The site on the Plesiomonas type IV pilus biogenesis/stability protein PilW posed a mixed chemical problem: aromatic and aliphatic side chains lay among glutamines and charged groups, so a binder had to cover a greasy helical patch without burying its polar neighbours unpaired.

Target: MGLCAMRAGKTQEAEGYLIRALKHEPAKGSRLMLLADNELKSGNRAQAQFMLATYDRVLPPSADSLWMHIRLAKINNQYSALNQYGQQLAREYPQSQRYQQFLANEY

Starting antibody Fv: VH: QVQLVQSGAEVKKPGASVKVSCKASGYTFTNNIIHWVRQAPGQGLEWMGYIDPKIFYTKYHQNFKDRVTMTRDTSISTAYMELSRLRSDDTAVYYCARSSVRKDYGLFIDYWGQGTTVTVSS VL: DIVMSQSPSSLSASVGDRVTITCKSSQSLLNSENGKDLLAWYQQKPGKSPKLLIYWASNLASGVPDRFSGSGSGTDFTLTISSLQPEDFATYYCQQVSNGYTFGQGTKLEIK

Here is the predicted structure of the unmutated complex.
């Protein structure tokens, strides 16, 4: 609802709402990354990047946020970044579903 | 069909090093973690570490950290484990093993090589 | 390191018997992501490589007979063989894959 209606000035307002929501309920970070993944699957790269950047301002890396970094690095042909995020995923979340997906080249 | 074929038996003196190879076939080598596990005669299984061949990331058990090196050559689908400064209590069968390719199995080990006997004696 | 303790170290049983092997971990193996336990069971026959029996504490691996079952959660786990067959005499290992990949010391199952 609110995210879909926002424009440049309304994008700052949407970012503000998301930051406040994440500070209030940090557990919502997983939900935000799920929504970002759906935006990327729909071809909305810029929206996915915005959601990931907002996550990173407020929350520490997670398996889901590292996954989004890997997917965007692949799309942007940033292979050094892809490898670095992959190593972080392997080190910090070795038993995660996202690491399994990374191994299987599902990014 | 999946195969992990290991190099042949080795006899070494204390203080030497051994390098065991593990050639994978029947799957995409870089899609799975390769573990190394050893078993001394009459003893249980001892996890030594693993390598992620896609990104060349290794994790070693603390007991082997200073003596083990795990590497791979992706062009020939082969993983290696080198153990240095060998002692008589390093006498064991050394196995390579892969994480599962099936998503529902997670990253549990589902296939093992045949084992490589390393004997360390004076 | 997570310590894995198996019990018993060995046992003798007859074909047709029901056998229970236990495994205890020093820390919970529950994966909060999916609510499943990071524990596997393996069978090893003399001179052979281990074979996966159970993953996620209770899931039967492909090709494993349904007389094998796994149960438990958290720190206490059980492998059960409901009716022993001649081919089941082997050594059984549990393994945690939560932090590191440590094995229990093994349980040798012998024919009586």
């Amino acid at each position: 609802m609110g995210l879909c209606a926002m424009r440049a000035g309304k994008t700052q307002e949407a970012e503000g709402y998301l930051i406040r929501a994440l500070k209030h309920e940090p557990a919502k970070g997983s939900r935000l990354m799920l929504l970002a993944d759906n935006e990327l699957k729909s071809g909305n790269r810029a929206q996915a990047q915005f959601m990931l950047a907002t996550y990173d301002r407020v929350l520490p890396p997670s398996a889901d946020s590292l996954w989004m970094h890997i997917r965007l690095a692949k799309i942007n042909n940033q292979y050094s970044a892809l490898n670095q995020y992959g190593q972080q995923l392997a080190r910090e979340y070795p038993q995660s579903q996202r690491y399994q997906q990374f191994l299987a080249n599902e990014y | 069909q999946v195969q992990l074929v290991q190099s042949g038996a080795e006899v070494k003196k204390p203080g030497a090093s051994v390098k065991v190879s593990c050639k994978a076939s029947g799957y995409t080598f870089t899609n799975n973690i390769i573990h190394w596990v050893r078993q001394a005669p009459g003893q249980g299984l001892e996890w030594m570490g693993y390598i992620d061949p896609k990104i060349f990331y290794t994790k070693y058990h603390q007991n082997f950290k200073d003596r083990v090196t795990m590497t791979r050559d992706t062009s020939i689908s082969t993983a290696y484990m080198e153990l240095s400064r060998l002692r008589s209590d390093d006498t064991a069968v050394y196995y390579c093993a892969r994480s599962s390719v099936r998503k529902d199995y997670g990253l549990f080990i589902d296939y093992w090589g045949q084992g490589t006997t390393v004997t360390v004696s004076s | 390191d997570i310590v894995m303790s198996q019990s018993p170290s060995s046992l003798s049983a007859s074909v047709g018997d029901r056998v229970t092997i236990t495994c205890k971990s020093s820390q919970s193996l529950l994966n909060s992501e999916n609510g499943k336990d990071l524990l596997a069971w393996y069978q090893q026959k003399p001179g052979k490589s281990p074979k996966l029996l159970i993953y996620w504490a209770s899931n039967l691996a492909s090709g494993v007979p349904d007389r094998f079952s796994g149960s438990g959660s958290g720190t206490d786990f059980t492998l059960t063989i409901s009716s022993l067959q001649p081919e089941d005499f082997a050594t059984y290992y549990c393994q945690q894959v939560s932090n590191g990949y440590t094995f229990g010391q093994g349980t040798k199952l012998e024919i009586k």

Every structure and outcome here was computed, with nothing measured experimentally. Numbering ran sequentially along each chain, and residues without a VH or VL label belong to the target.

Initially, VH covered Tyr99, Phe102 and Leu103 and reached the neighbouring helix around Gln87, while VL met Gln95, Ser96 and Gln97. Each trial was compared with the template, the best design up to that point.

## Trial 1

VH Lys103Asn with VL Leu38Gln came out behind in the prediction. The lysine had formed a salt bridge with Glu106, and the leucine had rested against Gln95. The variant could not be placed reliably, so the lost charge and packing were only plausible causes.

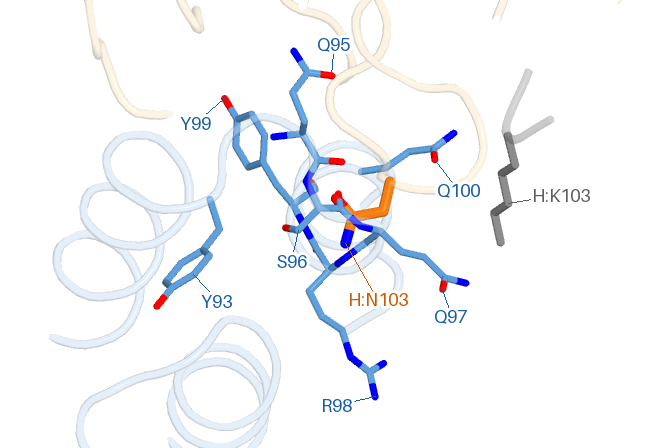
VH Lys103Asn is overlaid on the template's pose near Gln95 to Gln100, with the old side chain gray, the new one orange and target residues blue. The close-ups each come from a single predicted structure, whose polar contacts are dashed; a bond that most other predictions lack is treated as absent in the text.

## Trial 2

VH Ile33Tyr and VL Tyr101Gln were predicted to weaken binding. VH Ile33 had touched Tyr99 and Leu103, while VL Tyr101 had hydrogen-bonded to Gln95. No dependable pose emerged; the new ring may have crowded the patch, or the glutamine fallen short of its partner.

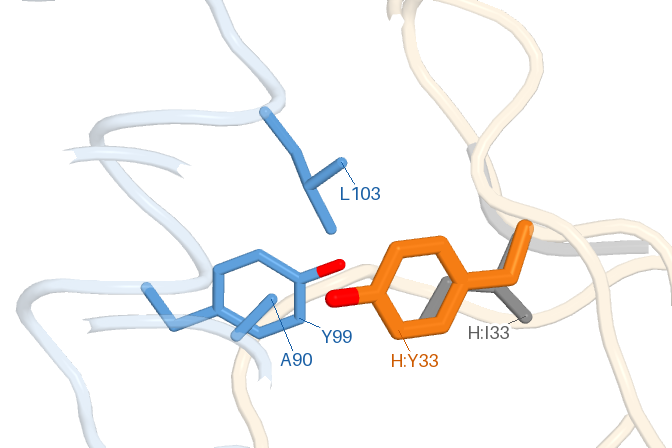
VH Ile33Tyr is overlaid on the template's pose beside Ala90, Tyr99 and Leu103.

## Trial 3

The pair VH Asp52Met and VH Lys103His was disfavored by the calculation. The original residues had supplied a hydrogen bond to Tyr99 and the salt bridge to Glu106, respectively. The new pose was uncertain, but a shorter, mostly neutral histidine seemed unlikely to preserve that bridge.

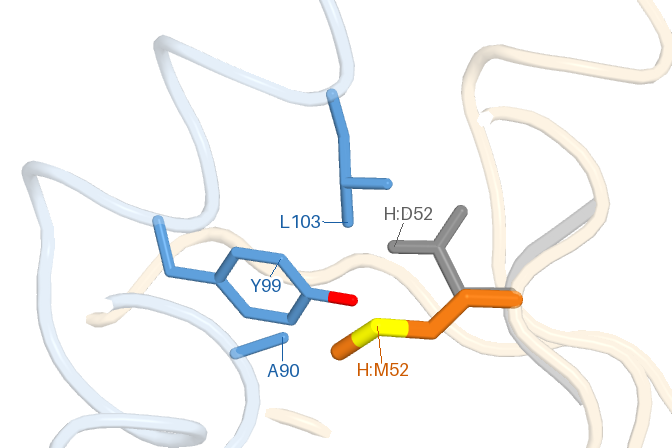
VH Asp52Met is overlaid on the template's pose near Ala90, Tyr99 and Leu103.

## Trial 4

Together, VH Tyr50Trp and VH Tyr57His were predicted to impair binding. In CDR-H2, VH Tyr50 had grazed Ala90 and Pro94, and VH Tyr57 had lain against Ala90 and Arg91. Added bulk at the first position or a smaller ring at the second might have hurt, though no reliable structure showed either.

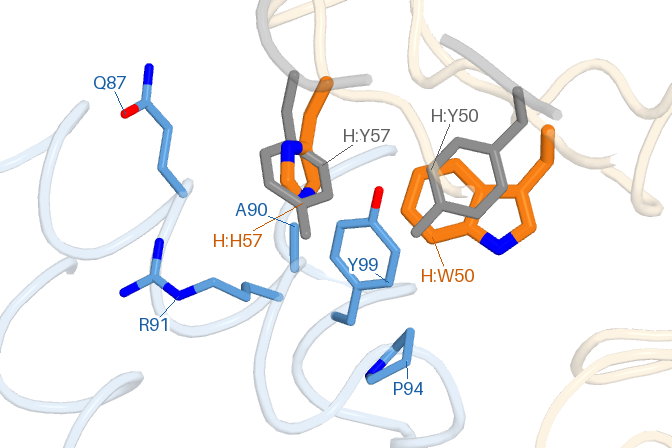
VH Tyr57His and VH Tyr50Trp appear with Gln87, Ala90, Arg91, Pro94 and Tyr99.

## Trial 5

VH Asn31Asp plus VH Phe56Leu fell behind in the prediction. The asparagine had hydrogen-bonded to Asn105, whereas the phenylalanine had only brushed Gln87. Aspartate lacks the amide's hydrogen-bond donor, a possible cost that the uncertain pose left unconfirmed.

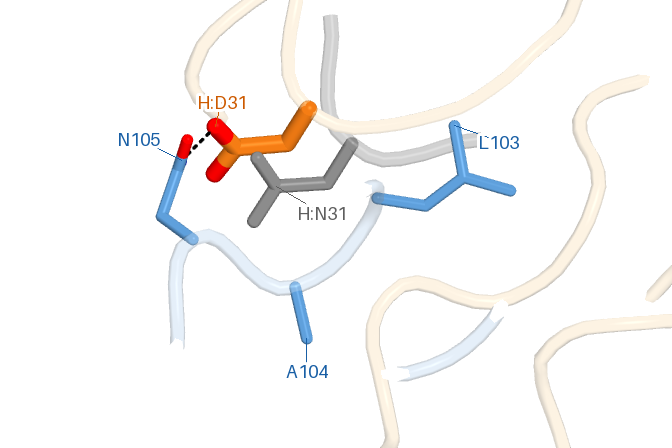
VH Asn31Asp is shown with Leu103, Ala104 and Asn105.

## Trial 6

VH Lys54Ile and VL Leu30Ile were disfavored by the calculation, leaving the starting design as the template. The lysine had lain across Phe102 and Leu103 and hydrogen-bonded to Asn105; the leucine had no persistent target contact. Although the variant's placement was unresolved, losing lysine's reach and polar tip seemed the likelier cause.

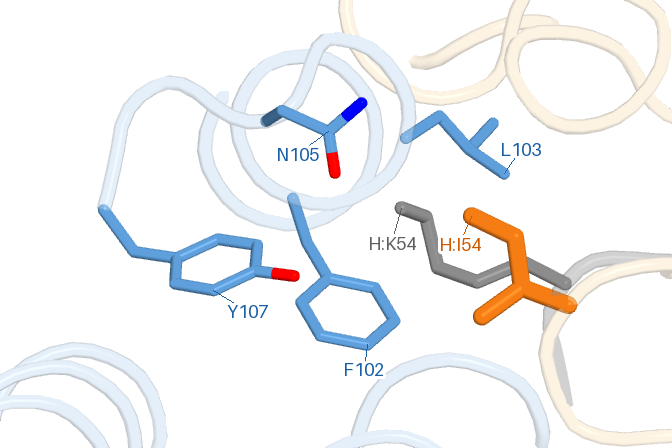
VH Lys54Ile is overlaid on the template's pose beside Phe102, Leu103, Asn105 and Tyr107.

## Trial 7

VH Asp52Ile with VL Val97Asn was predicted to strengthen binding greatly, and both replacements entered the template. VH Ile52 exchanged the hydrogen bond to Tyr99 for packing against Tyr99 and Leu103. VL Asn97 made no lasting contact, whereas the valine's backbone had bonded to Gln95.

Elsewhere, VH Lys54 gained hydrogen bonds to the backbones of Phe102 and Leu103, and VH Tyr57 reached Gln87. VH Ile33 lost contact with Tyr99, and VL Tyr101 lost its bond to Gln95. CDR-H2 may have settled better over the hydrophobic patch, but neither replacement could be credited alone.

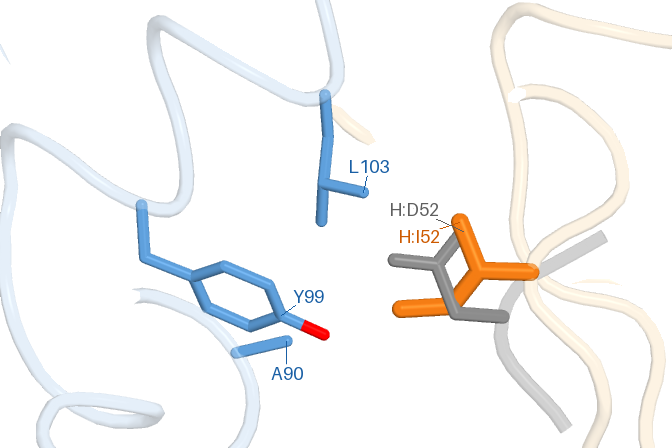
VH Asp52Ile appears beside Ala90, Tyr99 and Leu103.

## Trial 8

VH Tyr57Trp and VH Leu107Asn came out far behind in the prediction. The tyrosine had covered Gln87, Ala90 and Arg91, and the leucine had met Tyr99, Gln100 and Leu103. Without a trustworthy pose, an oversized ring and a polar amide against the hydrophobic patch both remained possible explanations.

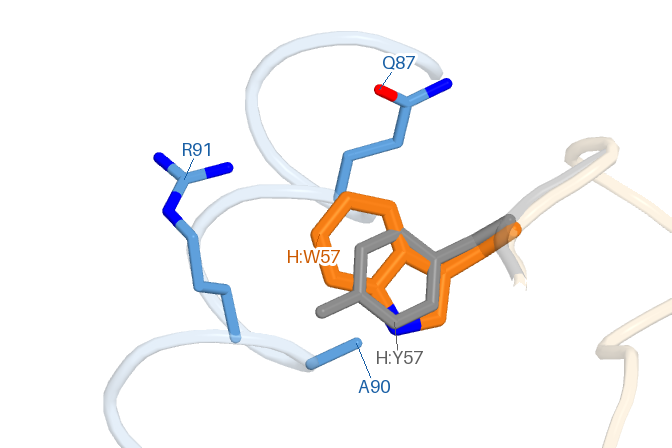
VH Tyr57Trp is overlaid on the template's pose near Gln87, Ala90 and Arg91.

## Trial 9

Combining VH Tyr50Trp with VH Val101Tyr was predicted to impair binding severely. VH Tyr50 had skimmed Tyr99, while VH Val101 had fitted against Leu103 and Ala104. Both replacements added bulk, suggesting crowding, but the modelled complex was too uncertain to show it.

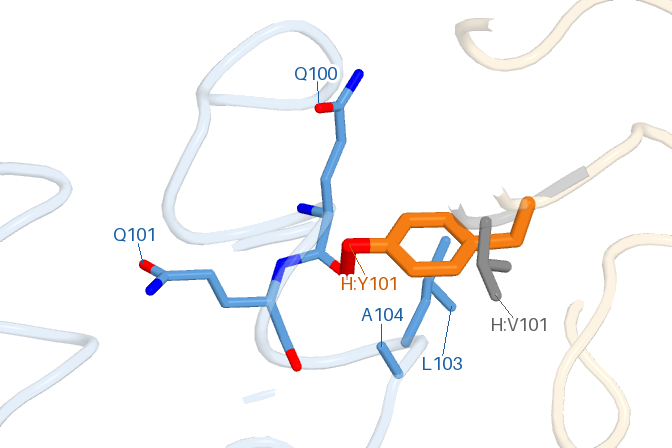
VH Val101Tyr is shown with Gln100, Gln101, Leu103 and Ala104.

## Trial 10

VH Leu107Phe plus VL Asn31Asp was strongly disfavored by the calculation. The leucine had packed against Tyr99, Gln100 and Leu103, and the asparagine had hydrogen-bonded to the Gln95 backbone. No convincing pose resulted. A rigid ring may have fitted poorly, or aspartate may have failed to replace the amide's bond.

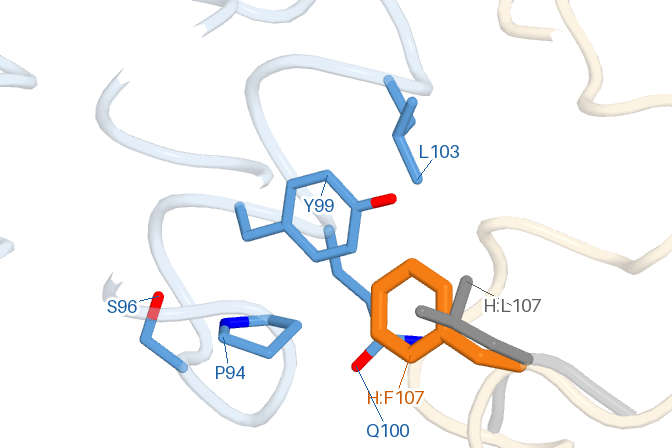
VH Leu107Phe is overlaid on the template's pose near Tyr99, Gln100 and Leu103.

## Trial 11

VH Tyr105His and VL Leu30Ile came out ahead in the prediction and were carried forward. Neither position contacted the target consistently, before or after. The VH Val101 backbone gained a hydrogen bond to Gln100, and VH Lys54 lost its packing against Leu103, but these shifts did not clearly explain the gain.

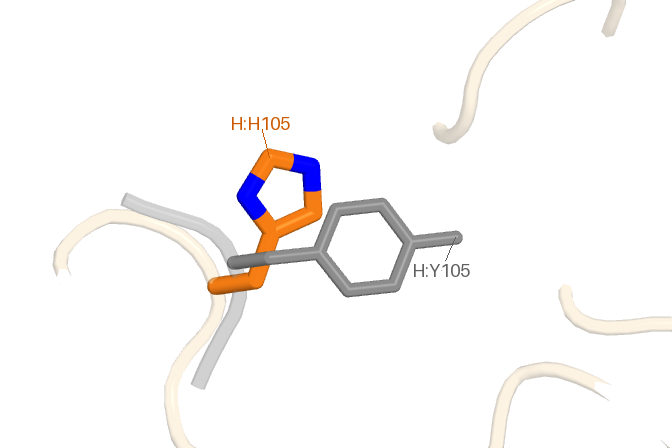
VH Tyr105His is shown with no target residue close enough to draw.

## Trial 12

VH Ile52Asp with VH Phe56Asp was predicted to improve binding and became the template. The restored VH Asp52 traded packing against Tyr99 and Leu103 for its hydrogen bond to Tyr99. VH Asp56, like the phenylalanine, only grazed Gln87.

VH Ile33 regained Tyr99, while VH Tyr57 lost Gln87. VH Lys54 gave up its bonds to the target backbone and gained packing against Leu103 and Tyr107. Replacing a little-used hydrophobic ring with a readily solvated group may have helped, though its effect was inseparable from the reversion.

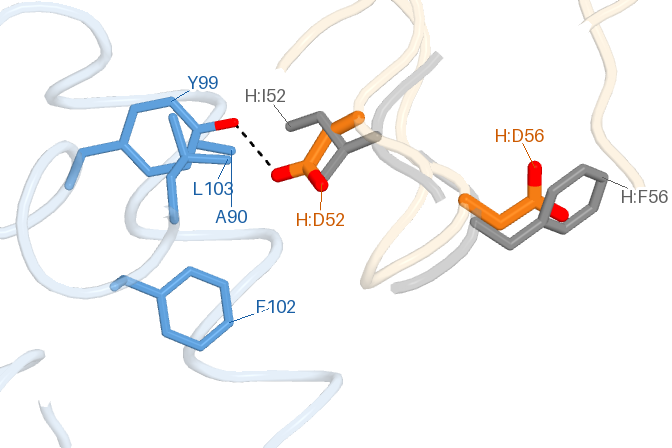
VH Ile52Asp and VH Phe56Asp appear with Ala90, Tyr99, Phe102 and Leu103.

## Trial 13

VH Ile55Val and VH Gly106Tyr were predicted to weaken binding. Valine kept the contacts with Gly86, Gln87 and Phe102 but no longer reached Asn83. Tyrosine packed against Gln100, which glycine had scarcely met.

VH Asn31 and VH Lys54 gained hydrogen bonds to Asn105, and the backbone bond to Gln100 passed from VH Arg102 to VH Val101. However, VH Val101 lost Ala104 and VH Leu107 lost Gln100, suggesting that reduced packing outweighed the additions.

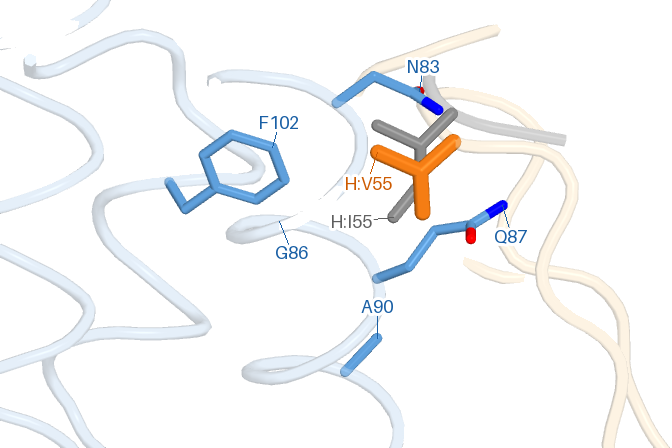
VH Ile55Val is shown with Asn83, Gly86, Gln87, Ala90 and Phe102.

## Trial 14

With VH Lys54Ala and VL Ser98Asn, the design came out far behind in the prediction. The lysine had spanned Phe102, Leu103 and Tyr107, and the serine had lightly touched Gln95. The Fv adopted a different pose: VH Ala54 touched Arg31 and bonded through its backbone to Lys28, while the VL Asn98 backbone bonded to Ser42. Truncating the lysine plausibly removed an anchor for the original site.

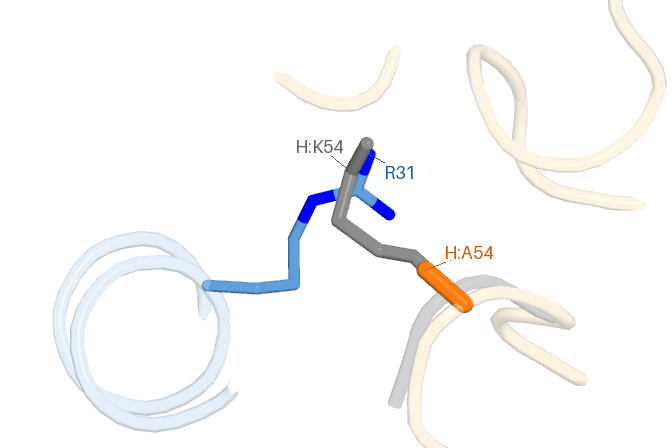
VH Lys54Ala appears near Arg31, with the template laid onto the new pose.

## Trial 15

VH Asn31Val with VH Ile55Gln was heavily disfavored by the calculation. Valine met Leu103, where asparagine had met Ala104. Glutamine retained Gly86, Gln87 and Phe102 but lost Asn83.

VH Lys54 gained hydrogen bonds to Asn105 and Tyr107, and VH Leu107 exchanged Gln95 for Tyr99. VH Val101 lost Ala104, and VH Arg102 lost its backbone bond to Gln100. Putting a polar amide where isoleucine had packed may have been costly.

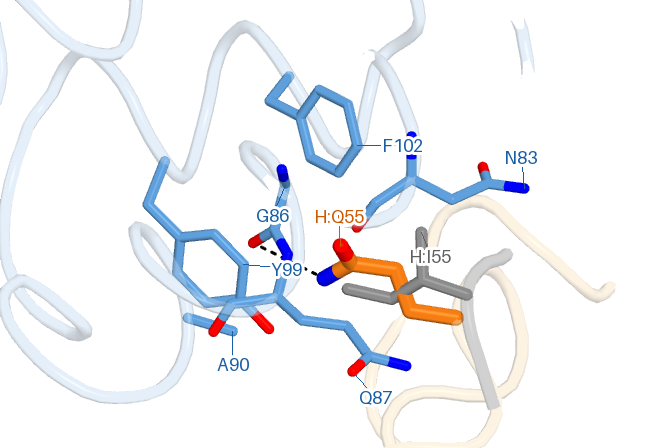
VH Ile55Gln is shown with Asn83, Gly86, Gln87 and Phe102.

## What the predictions favored

The best design came from trial 12 and finished far ahead of the start in the prediction, with a confidently modelled interface. It carried VH Phe56Asp, VH Tyr105His, VL Leu30Ile and VL Val97Asn, with VH position 52 back at aspartate.

Final Fv: VH: QVQLVQSGAEVKKPGASVKVSCKASGYTFTNNIIHWVRQAPGQGLEWMGYIDPKIDYTKYHQNFKDRVTMTRDTSISTAYMELSRLRSDDTAVYYCARSSVRKDHGLFIDYWGQGTTVTVSS VL: DIVMSQSPSSLSASVGDRVTITCKSSQSLINSENGKDLLAWYQQKPGKSPKLLIYWASNLASGVPDRFSGSGSGTDFTLTISSLQPEDFATYYCQQNSNGYTFGQGTKLEIK

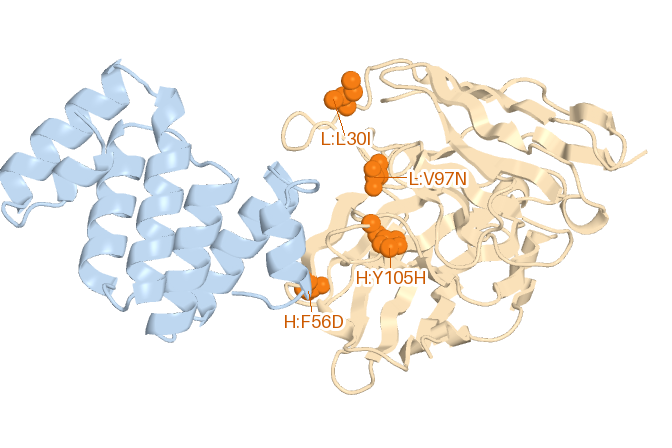
The final complex shows the target in pale blue and the binder in pale orange, with side chains that differ from the start as orange spheres.

The predictions favored aliphatic side chains over the central patch: VH Ile33 on Tyr99 and Leu103, VH Val101 on Leu103 and Ala104, and VH Ile55 between Asn83 and Phe102. Beside them, the long VH Lys54 spanned Phe102, Leu103 and Tyr107, VH Tyr57 covered Ala90 and Arg91, and VH Leu107 met Gln95 and Gln100. VH position 52 could engage Tyr99 through either aspartate or isoleucine.

At the rim, favored designs kept a positive VH Lys103 opposite Glu106. In the final model, VL Asn31, VL Tyr101 and the VL Asn97 backbone hydrogen-bonded to Gln95, VL Leu38 packed against it, and VL Glu33 bonded to the Gln97 backbone.

Because replacements came in pairs, individual preferences remained inferences. Overall, the predictions favored preserving this core and varying the periphery, while avoiding larger rings in or beside the packed region, shorter or more polar replacements for its aliphatic contacts, and loss of the rim's salt bridge or hydrogen-bond donors.